The binder covers a patch of strands and loops on an immunity protein 63 domain-containing protein from an Anaerolineales bacterium. One loop offers a tryptophan and a valine, another runs through an aspartate and two prolines, and the strands alongside mix charged and aromatic side chains.

Target: MNLDELKQRLHDAGCNTGNYHIGEPWVVSDVYCLAKRNGRFYFFYTERGQDSPPEKIFDNEAEACQYYYDFVMNIRHNHLVGFYQSANSLQRHAAFLEKHGIATTYDKIPYGGWHDPRYRLFVEGMAIFTVRQLLPNLPLNDQSELPHAD

Starting nanobody: QVQLQESGGGLVQAGGSLRLSCTASGRTSSIYAMGWFRQAPGKEREFVATVSWSDGSTDYADSVKGRFTISRDNAKNTVYLQMNSLKPEDTAVYYCAARVYTSTGLLIAKNYWGQGTQVTVSS

In silico complex, binder last:
């Protein structure tokens, strides 16, 4: 497996692009990276443009790519698909996805303080592809209209 | 510490050309890559072009391939972006960036950014 195959496999597995980065971390933060430098492969964490010391260094591309693939596949890949003021909107949209065989999770965050929460709707891993086919305008909100089932 | 100073931005008509420059100063011996990034209003900062400081290899965003050329002058610690066949969608603030080793032998790196230069392409 080379770097291009690695990128494709992580994408096809439904990994969230917020949880991995292949290449130099110019504009990403809070992520483990795999980067090629002078024929070697470096596995390291980056935060706000500052890299940590490499945790692994590989001479072999296939070994590096397999290590990084396994690392990323052990991360939980939540995808945000809905962001609501109303718990009722969350419930309706979650029920729609569940009716189509798509498992959902949700949380509640104090977005504007204790009196102004938000509800977030998530799907896991590869389910994001099915959701995008059903609902092209993500994330959903209180104003979003769901397609009619015929 | 590395400081980056961009120049060469301005207003140009569609189809025109501009050349941006970025001069690095300070502890420049540890620079291993430099590049150009851009940010249009309401959009995230995006990759344009990079050049390796060791072997001169380059990489470009698909949207600029064949129109933009990155080059370097090691004697002046300067990187250039030649922008040809400019389009209104190339309008953005262009930022110079460098990746710099901060520790010998550990390969720990850090990003440094310039303040940006405005490029405006009128139709």
């Amino acid at each position: 497996m080379n770097l291009d195959e690695l990128k494709q496999r992580l994408h096809d597995a439904g990994c969230n692009t917020g949880n991995y980065h292949i290449g130099e971390p110019w504009v990403v933060s809070d992520v483990y990276c795999l980067a090629k430098r002078n024929g070697r492969f470096y596995f390291f964490y980056t935060e706000r443009g500052q890299d940590s010391p490499p945790e692994k260094i590989f001479d072999n591309e296939a070994e590096a790519c397999q290590y990084y693939y396994d690392f990323v596949m052990n991360i939980r890949h939540n995808h945000l698909v809905g962001f609501y003021q109303s718990a009722n909107s969350l419930q309706r949209h979650a029920a729609f996805l569940e009716k189509h065989g798509i498992a959902t999770t949700y949380d509640k965050i104090p977005y504007g303080g204790w009196h102004d929460p938000r509800y977030r709707l998530f799907v896991e891993g590869m389910a994001i592809f099915t959701v995008r086919q059903l609902l092209p305008n993500l994330p959903l909100n209180d104003q979003s209209e769901l397609p009619h089932a015929d | 510490q590395v400081q980056l100073q961009e120049s060469g931005g301005g207003l140009v008509q569609a189809g025109g050309s501009l050349r941006l420059s970025c001069t690095a100063s300070g502890r420049t011996s540890s620079i291993y890559a430099m590049g150009w990034f851009r940010q249009a209003p309401g959009k995230e900062r995006e990759f344009v072009a990079t050049v390796s400081w060791s072997d001169g290899s380059t990489d470009y965003a698909d949207s600029v391939k064949g129109r933009f050329t990155i080059s370097r002058d090691n004697a002046k610690n300067t990187v250039y972006l030649q922008m040809n066949s400019l389009k209104p969608e190339d309008t953005a603030v262009y930022y110079c960036a460098a990746r710099v080793y901060t520790s010998t032998g550990l390969l720990i790196a850090k990003n440094y950014w310039g303040q940006g230069t405005q490029v405006t392409v009128s139709s």

Numbering runs sequentially along each chain, without an antibody scheme. Every structure and binding outcome here is a prediction, with no affinity measurement behind it.

At the start, the binder's A33, F37, T50 and A97 gather around the target's W26, while its CDR3 loop follows the target from G49 to P53. All mutations are in the binder, and each variant is built on and compared with the best design so far.

## M34D and N111Y

Problem: M34 in CDR1 grazes the target's W26. N111 in CDR3 hydrogen bonds to the backbone of the target's P25, W26 and G49. Is M34D with N111Y an upgrade?

Solution: No, it's a large predicted downgrade, with no reliable binding pose. Position 34 usually points into a nanobody's core, where charge is costly, and tyrosine may be too big for 111. Either could be responsible.

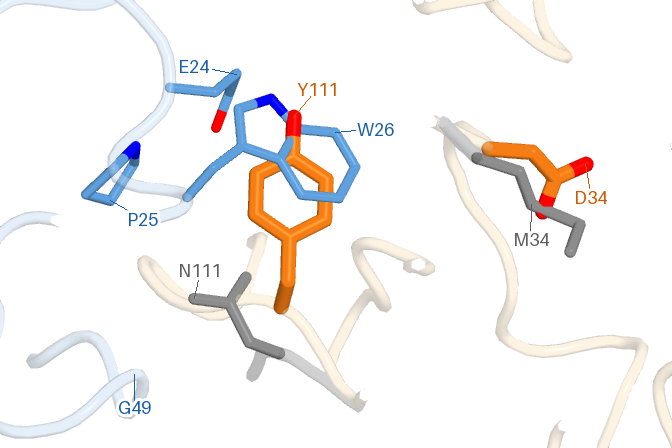
N111Y and M34D overlaid on the earlier pose near the target's E24, P25, W26 and G49, with old side chains gray, new ones orange and target residues blue. These views use one predicted model apiece and draw its polar contacts as dashes; the text counts only contacts that most of the models share.

## R99L and Y101F

Problem: In CDR3, R99 forms salt bridges with the target's E24 and D51 and rests against P25 and W26, though it lies near the positive R37. Y101 only brushes R37. Is binding preserved with R99L and Y101F?

Solution: No, predicted binding falls sharply, and the placement becomes uncertain. Leucine cannot pair with the two acids, probably a greater loss than the tyrosine's hydroxyl.

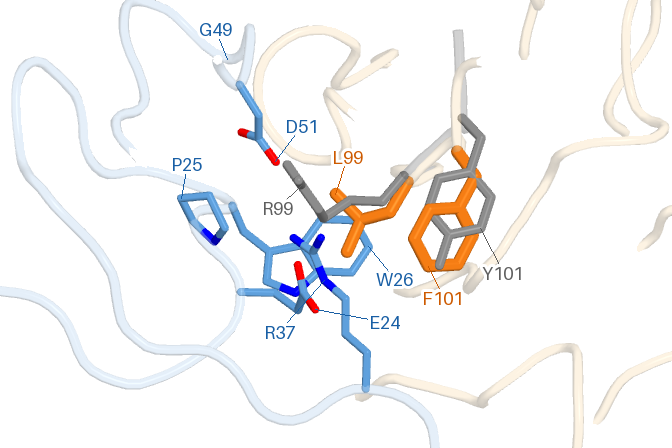
R99L and Y101F on the earlier pose, with the target's E24, W26, R37 and D51.

## S30G and N111T

Problem: S30 in CDR1 makes no lasting contact, while N111 bonds to the target's backbone at P25, W26 and G49. What's the effect of S30G with N111T?

Solution: Positive, by prediction, and this becomes the best design so far. G30 stays off the target, and T111 keeps only the backbone bond to G49. The binder's S54 gains a hydrogen bond to the target's N38, while R99 fits less closely against E24 and L107 leaves Y42. The binder may be settling differently, but these contacts don't clearly explain the gain.

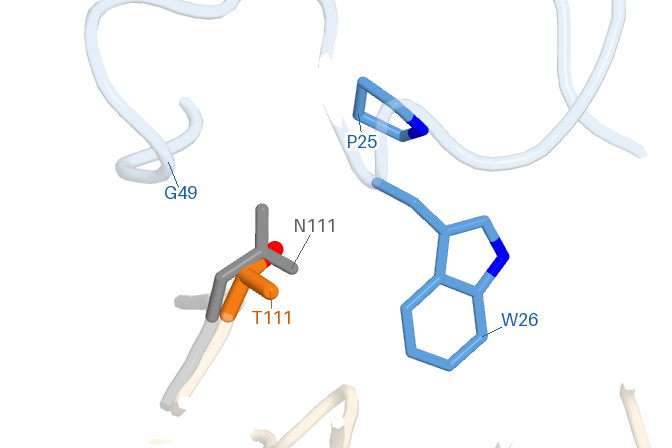
N111T beside the target's P25, W26 and G49.

## Y32T and R99L

Problem: Y32 in CDR1 lies against the target's E24 and R37, hydrogen bonding to both. R99 bridges E24 and D51. Hypothetically, would Y32T with R99L make binding worse or better?

Solution: Much worse, the prediction says, and no convincing pose emerges. Threonine lacks tyrosine's reach and leucine lacks arginine's charge, so E24 probably loses both partners.

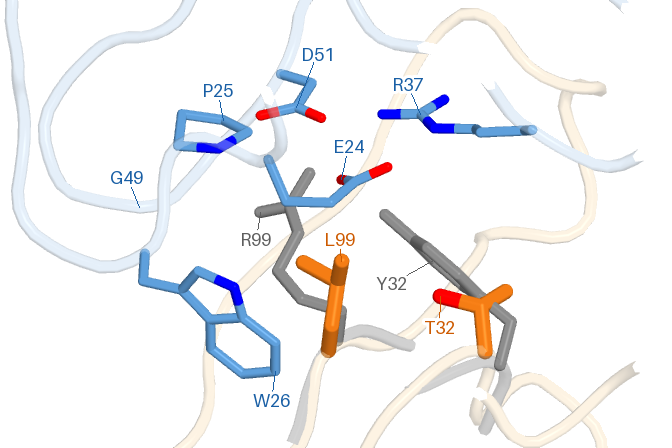
R99L and Y32T on the earlier pose, near the target's E24, R37 and D51.

## L106I and A109P

Problem: In CDR3, L106 skims the target's P53 and P54, and A109 forms a backbone-to-backbone hydrogen bond with D51. Is L106I with A109P an upgrade?

Solution: No, it's a predicted downgrade. I106 has no lasting contact. P109 keeps the backbone bond and presses against R37 and D51, but Y32 loses R37 and S54 loses N38. The rigid proline ring may nudge the binder out of position.

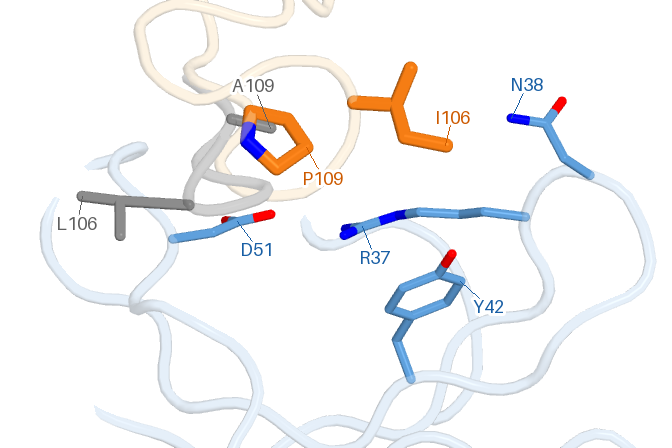
A109P and L106I with the target's R37, N38, Y42 and D51.

## G35D and T111Q

Problem: G35 in CDR1 sits at the edge of the target's W26, and T111 holds G49 through its backbone. Does binding survive G35D with T111Q?

Solution: No, it's predicted to drop steeply, leaving no dependable pose. Aspartate may crowd the tryptophan's hydrophobic surroundings with charge, and glutamine may be too long for 111.

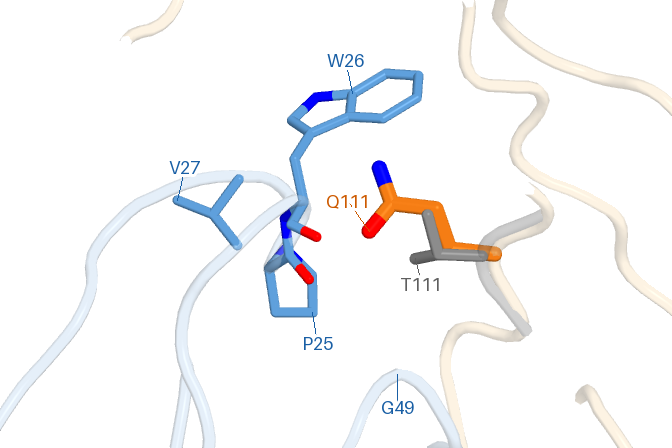
T111Q on the earlier pose, beside the target's P25, W26, V27 and G49.

## L107F and A109Q

Problem: L107 in CDR3 rests on the target's P54, and A109 bonds to the backbone of D51. What do L107F and A109Q do to binding?

Solution: Negative, and strongly so in the prediction, which cannot place the binder with confidence. Glutamine may not fit where alanine sits close to the target's backbone, though the phenylalanine could contribute too.

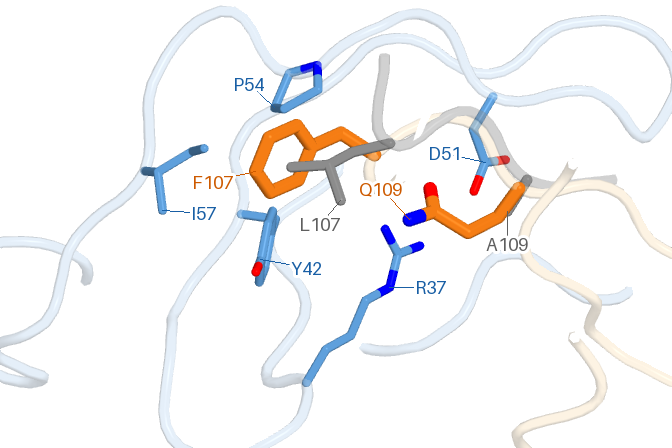
L107F and A109Q with the target's R37, Y42, D51, P54 and I57.

## T50V and L106I

Problem: T50 in CDR2 touches the target's W26, and L106 skims P53 and P54. Would T50V with L106I make binding worse or better?

Solution: Neither, as predicted binding is about the same, so the variant is not kept. V50, similar in shape to threonine, still meets W26, and I106 rests on P54. L107 picks up the target's R37 and N38 as Y32 and S54 let go of them, perhaps an even trade. This also points to A109P as the likelier cause of the earlier decline with L106I.

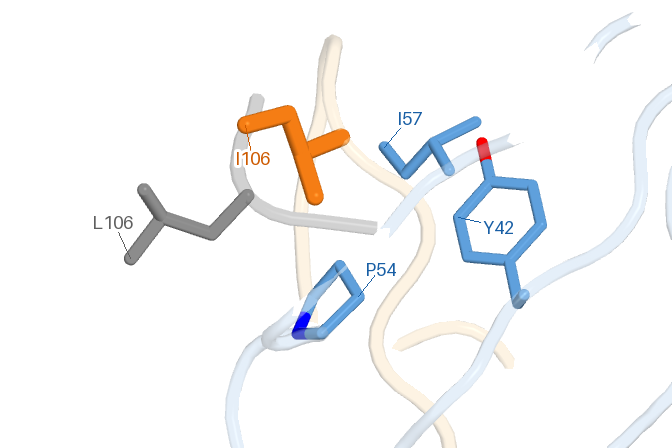
L106I near the target's Y42, P54 and I57, with the old binder laid onto the new pose.

## R99H and Y101E

Problem: R99 pairs with the target's E24 and D51, while Y101 brushes R37. Is R99H with Y101E an upgrade?

Solution: No, the model finds a large downgrade and no trustworthy pose. Histidine is shorter than arginine and mostly uncharged, so it probably cannot span the two acids. Any attraction between E101 and R37 seems too little to compensate.

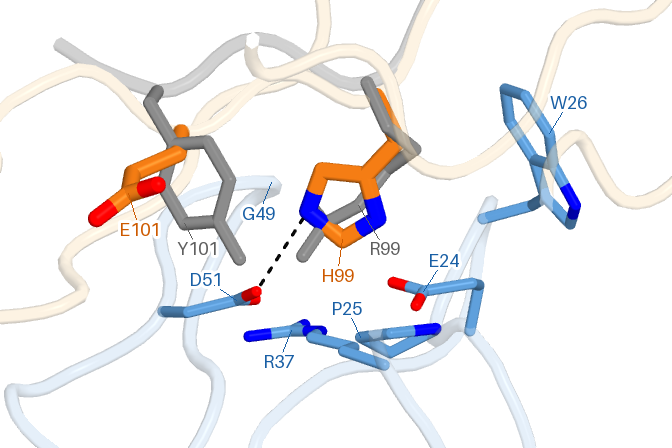
R99H and Y101E with the target's E24, W26, R37 and D51.

## G105D and L107Y

Problem: G105 in CDR3 makes no lasting contact, and L107 rests on the target's P54. Is binding preserved with G105D and L107Y?

Solution: Preserved and improved, according to the prediction, making this the best design so far. D105 stays clear of the target, while Y107 spreads across Y42, P54 and I57. A broad ring covering this hydrophobic patch is the likely benefit, although the two mutations are not tested separately. Since phenylalanine is similar, A109Q now looks more suspect in the L107F variant.

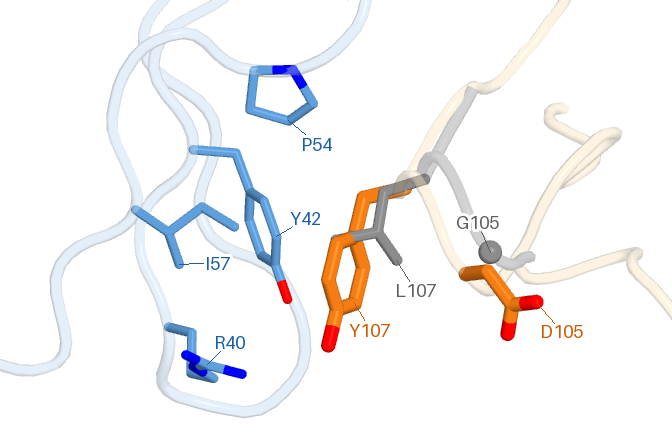
L107Y and G105D with the target's R40, Y42, P54 and I57.

## Y32E and R99Q

Problem: Y32 hydrogen bonds to the target's E24 and R37, and R99 bridges E24 and D51. What's the effect of Y32E with R99Q?

Solution: Negative, by a wide predicted margin, with the pose unresolved. Glutamine gives up the salt bridges, and glutamate probably brings a repelling charge close to E24.

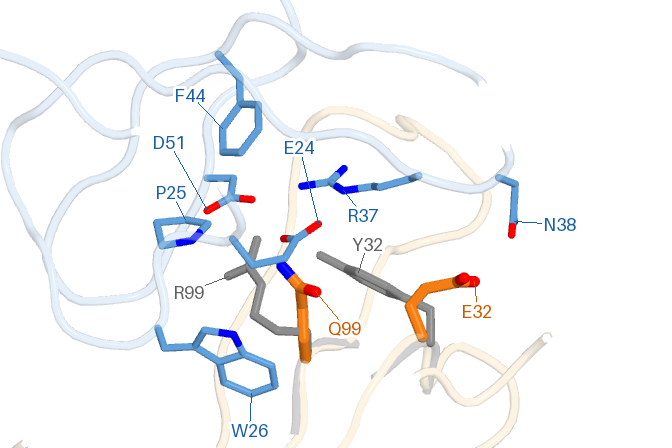
R99Q and Y32E on the earlier pose, near the target's E24, R37 and D51.

## G35D and Y107G

Problem: G35 borders the target's W26, and Y107 covers Y42, P54 and I57. Would G35D with Y107G leave the binder worse or better?

Solution: Far worse, as modelled, and the binder adopts a different pose. D35 has no lasting contact, and G107 only grazes other target residues, including L80 and F122. Losing the ring and adding charge near W26 may both undermine the original site.

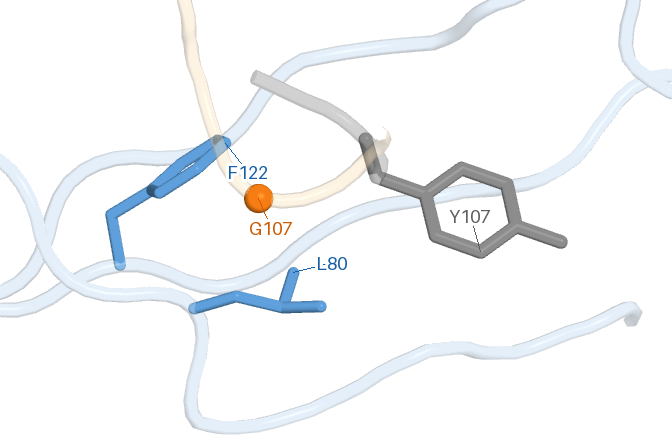
Y107G with the target's L80 and F122, the old binder laid onto the new pose.

## T50V and A109H

Problem: T50 touches the target's W26, and A109 bonds to the backbone of D51. Is T50V with A109H an upgrade?

Solution: No, it's a steep predicted downgrade without a credible pose. T50V is tolerated in an earlier variant, so suspicion falls on histidine, which may be too bulky for 109.

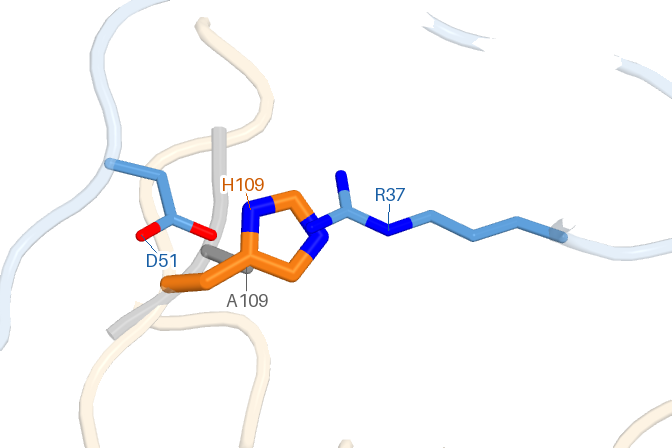
A109H beside the target's R37 and D51.

## A33R and T111S

Problem: A33 in CDR1 lies against the target's W26, and T111 bonds to the backbone of G49. Is binding preserved with A33R and T111S?

Solution: No, predicted binding is greatly reduced. R33 still touches W26 and S111 keeps the backbone bond, while the binder's W113 replaces T50 as a partner of W26. The long, charged arginine may disturb the fit around the tryptophan, but such modest contact changes don't explain so large a drop.

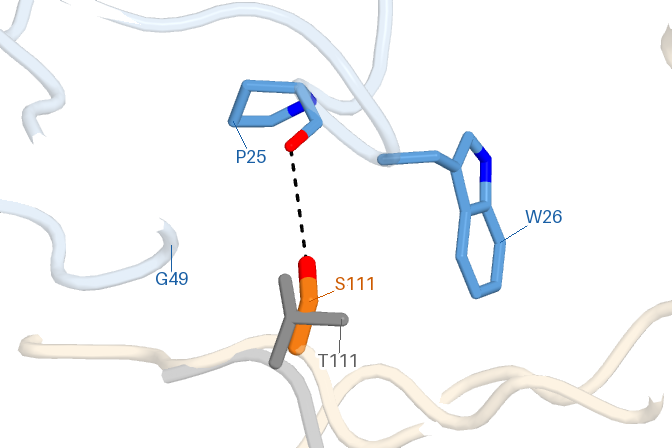
T111S beside the target's P25, W26 and G49.

## Y107N and I108L

Problem: Y107 covers the target's Y42, P54 and I57, and its neighbor I108 rests on P53. What's the effect of Y107N with I108L?

Solution: Negative, with a large predicted loss. N107 reaches Y42 and P54 but not I57, and L108 touches S52 as well as P53. A small polar amide is probably a poor cover for the hydrophobic patch, though I108L may share the blame.

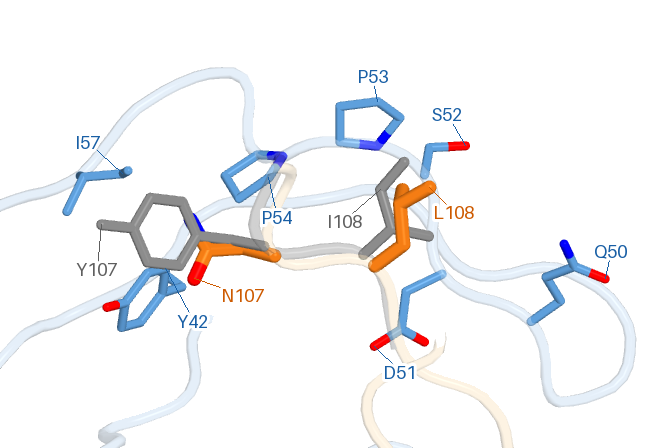
Y107N and I108L with the target's Y42, S52, P53, P54 and I57.

## What this target wants

The best design overall carries S30G, N111T, G105D and L107Y. It is predicted to bind far better than the start, with moderate confidence in the modelled interface.

Final nanobody: QVQLQESGGGLVQAGGSLRLSCTASGRTSGIYAMGWFRQAPGKEREFVATVSWSDGSTDYADSVKGRFTISRDNAKNTVYLQMNSLKPEDTAVYYCAARVYTSTDLYIAKTYWGQGTQVTVSS

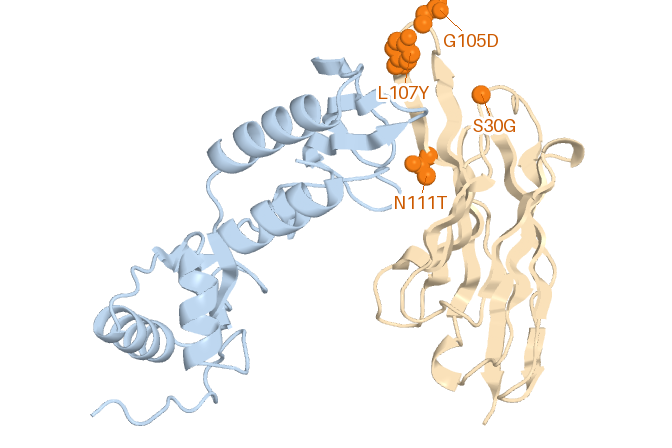
The final complex, with the target pale blue, the binder pale orange and the side chains that differ from the start as orange spheres.

Because mutations come in pairs, lessons about single positions are inferences. The predictions favor arginine at binder position 99, spanning the target's E24 and D51, and tyrosine at 32, meeting E24 and R37. Every variant that replaces R99 fares far worse.

Around the target's W26, they favor small, uncharged side chains at binder positions 33, 35 and 50, with A97 and F37 completing the contact and F37 and W113 covering V27. Variants that put charge at 33, 34 or 35 all score poorly in the models.

In CDR3, they favor tyrosine at 107 over the target's Y42, P54 and I57, with isoleucine at 108 against P53. Alanine at 109 and threonine at 111 suit the backbone bonds to D51 and G49. The changes to avoid, by these predictions, are shrinking 107, enlarging 109 and placing long or bulky side chains at 111.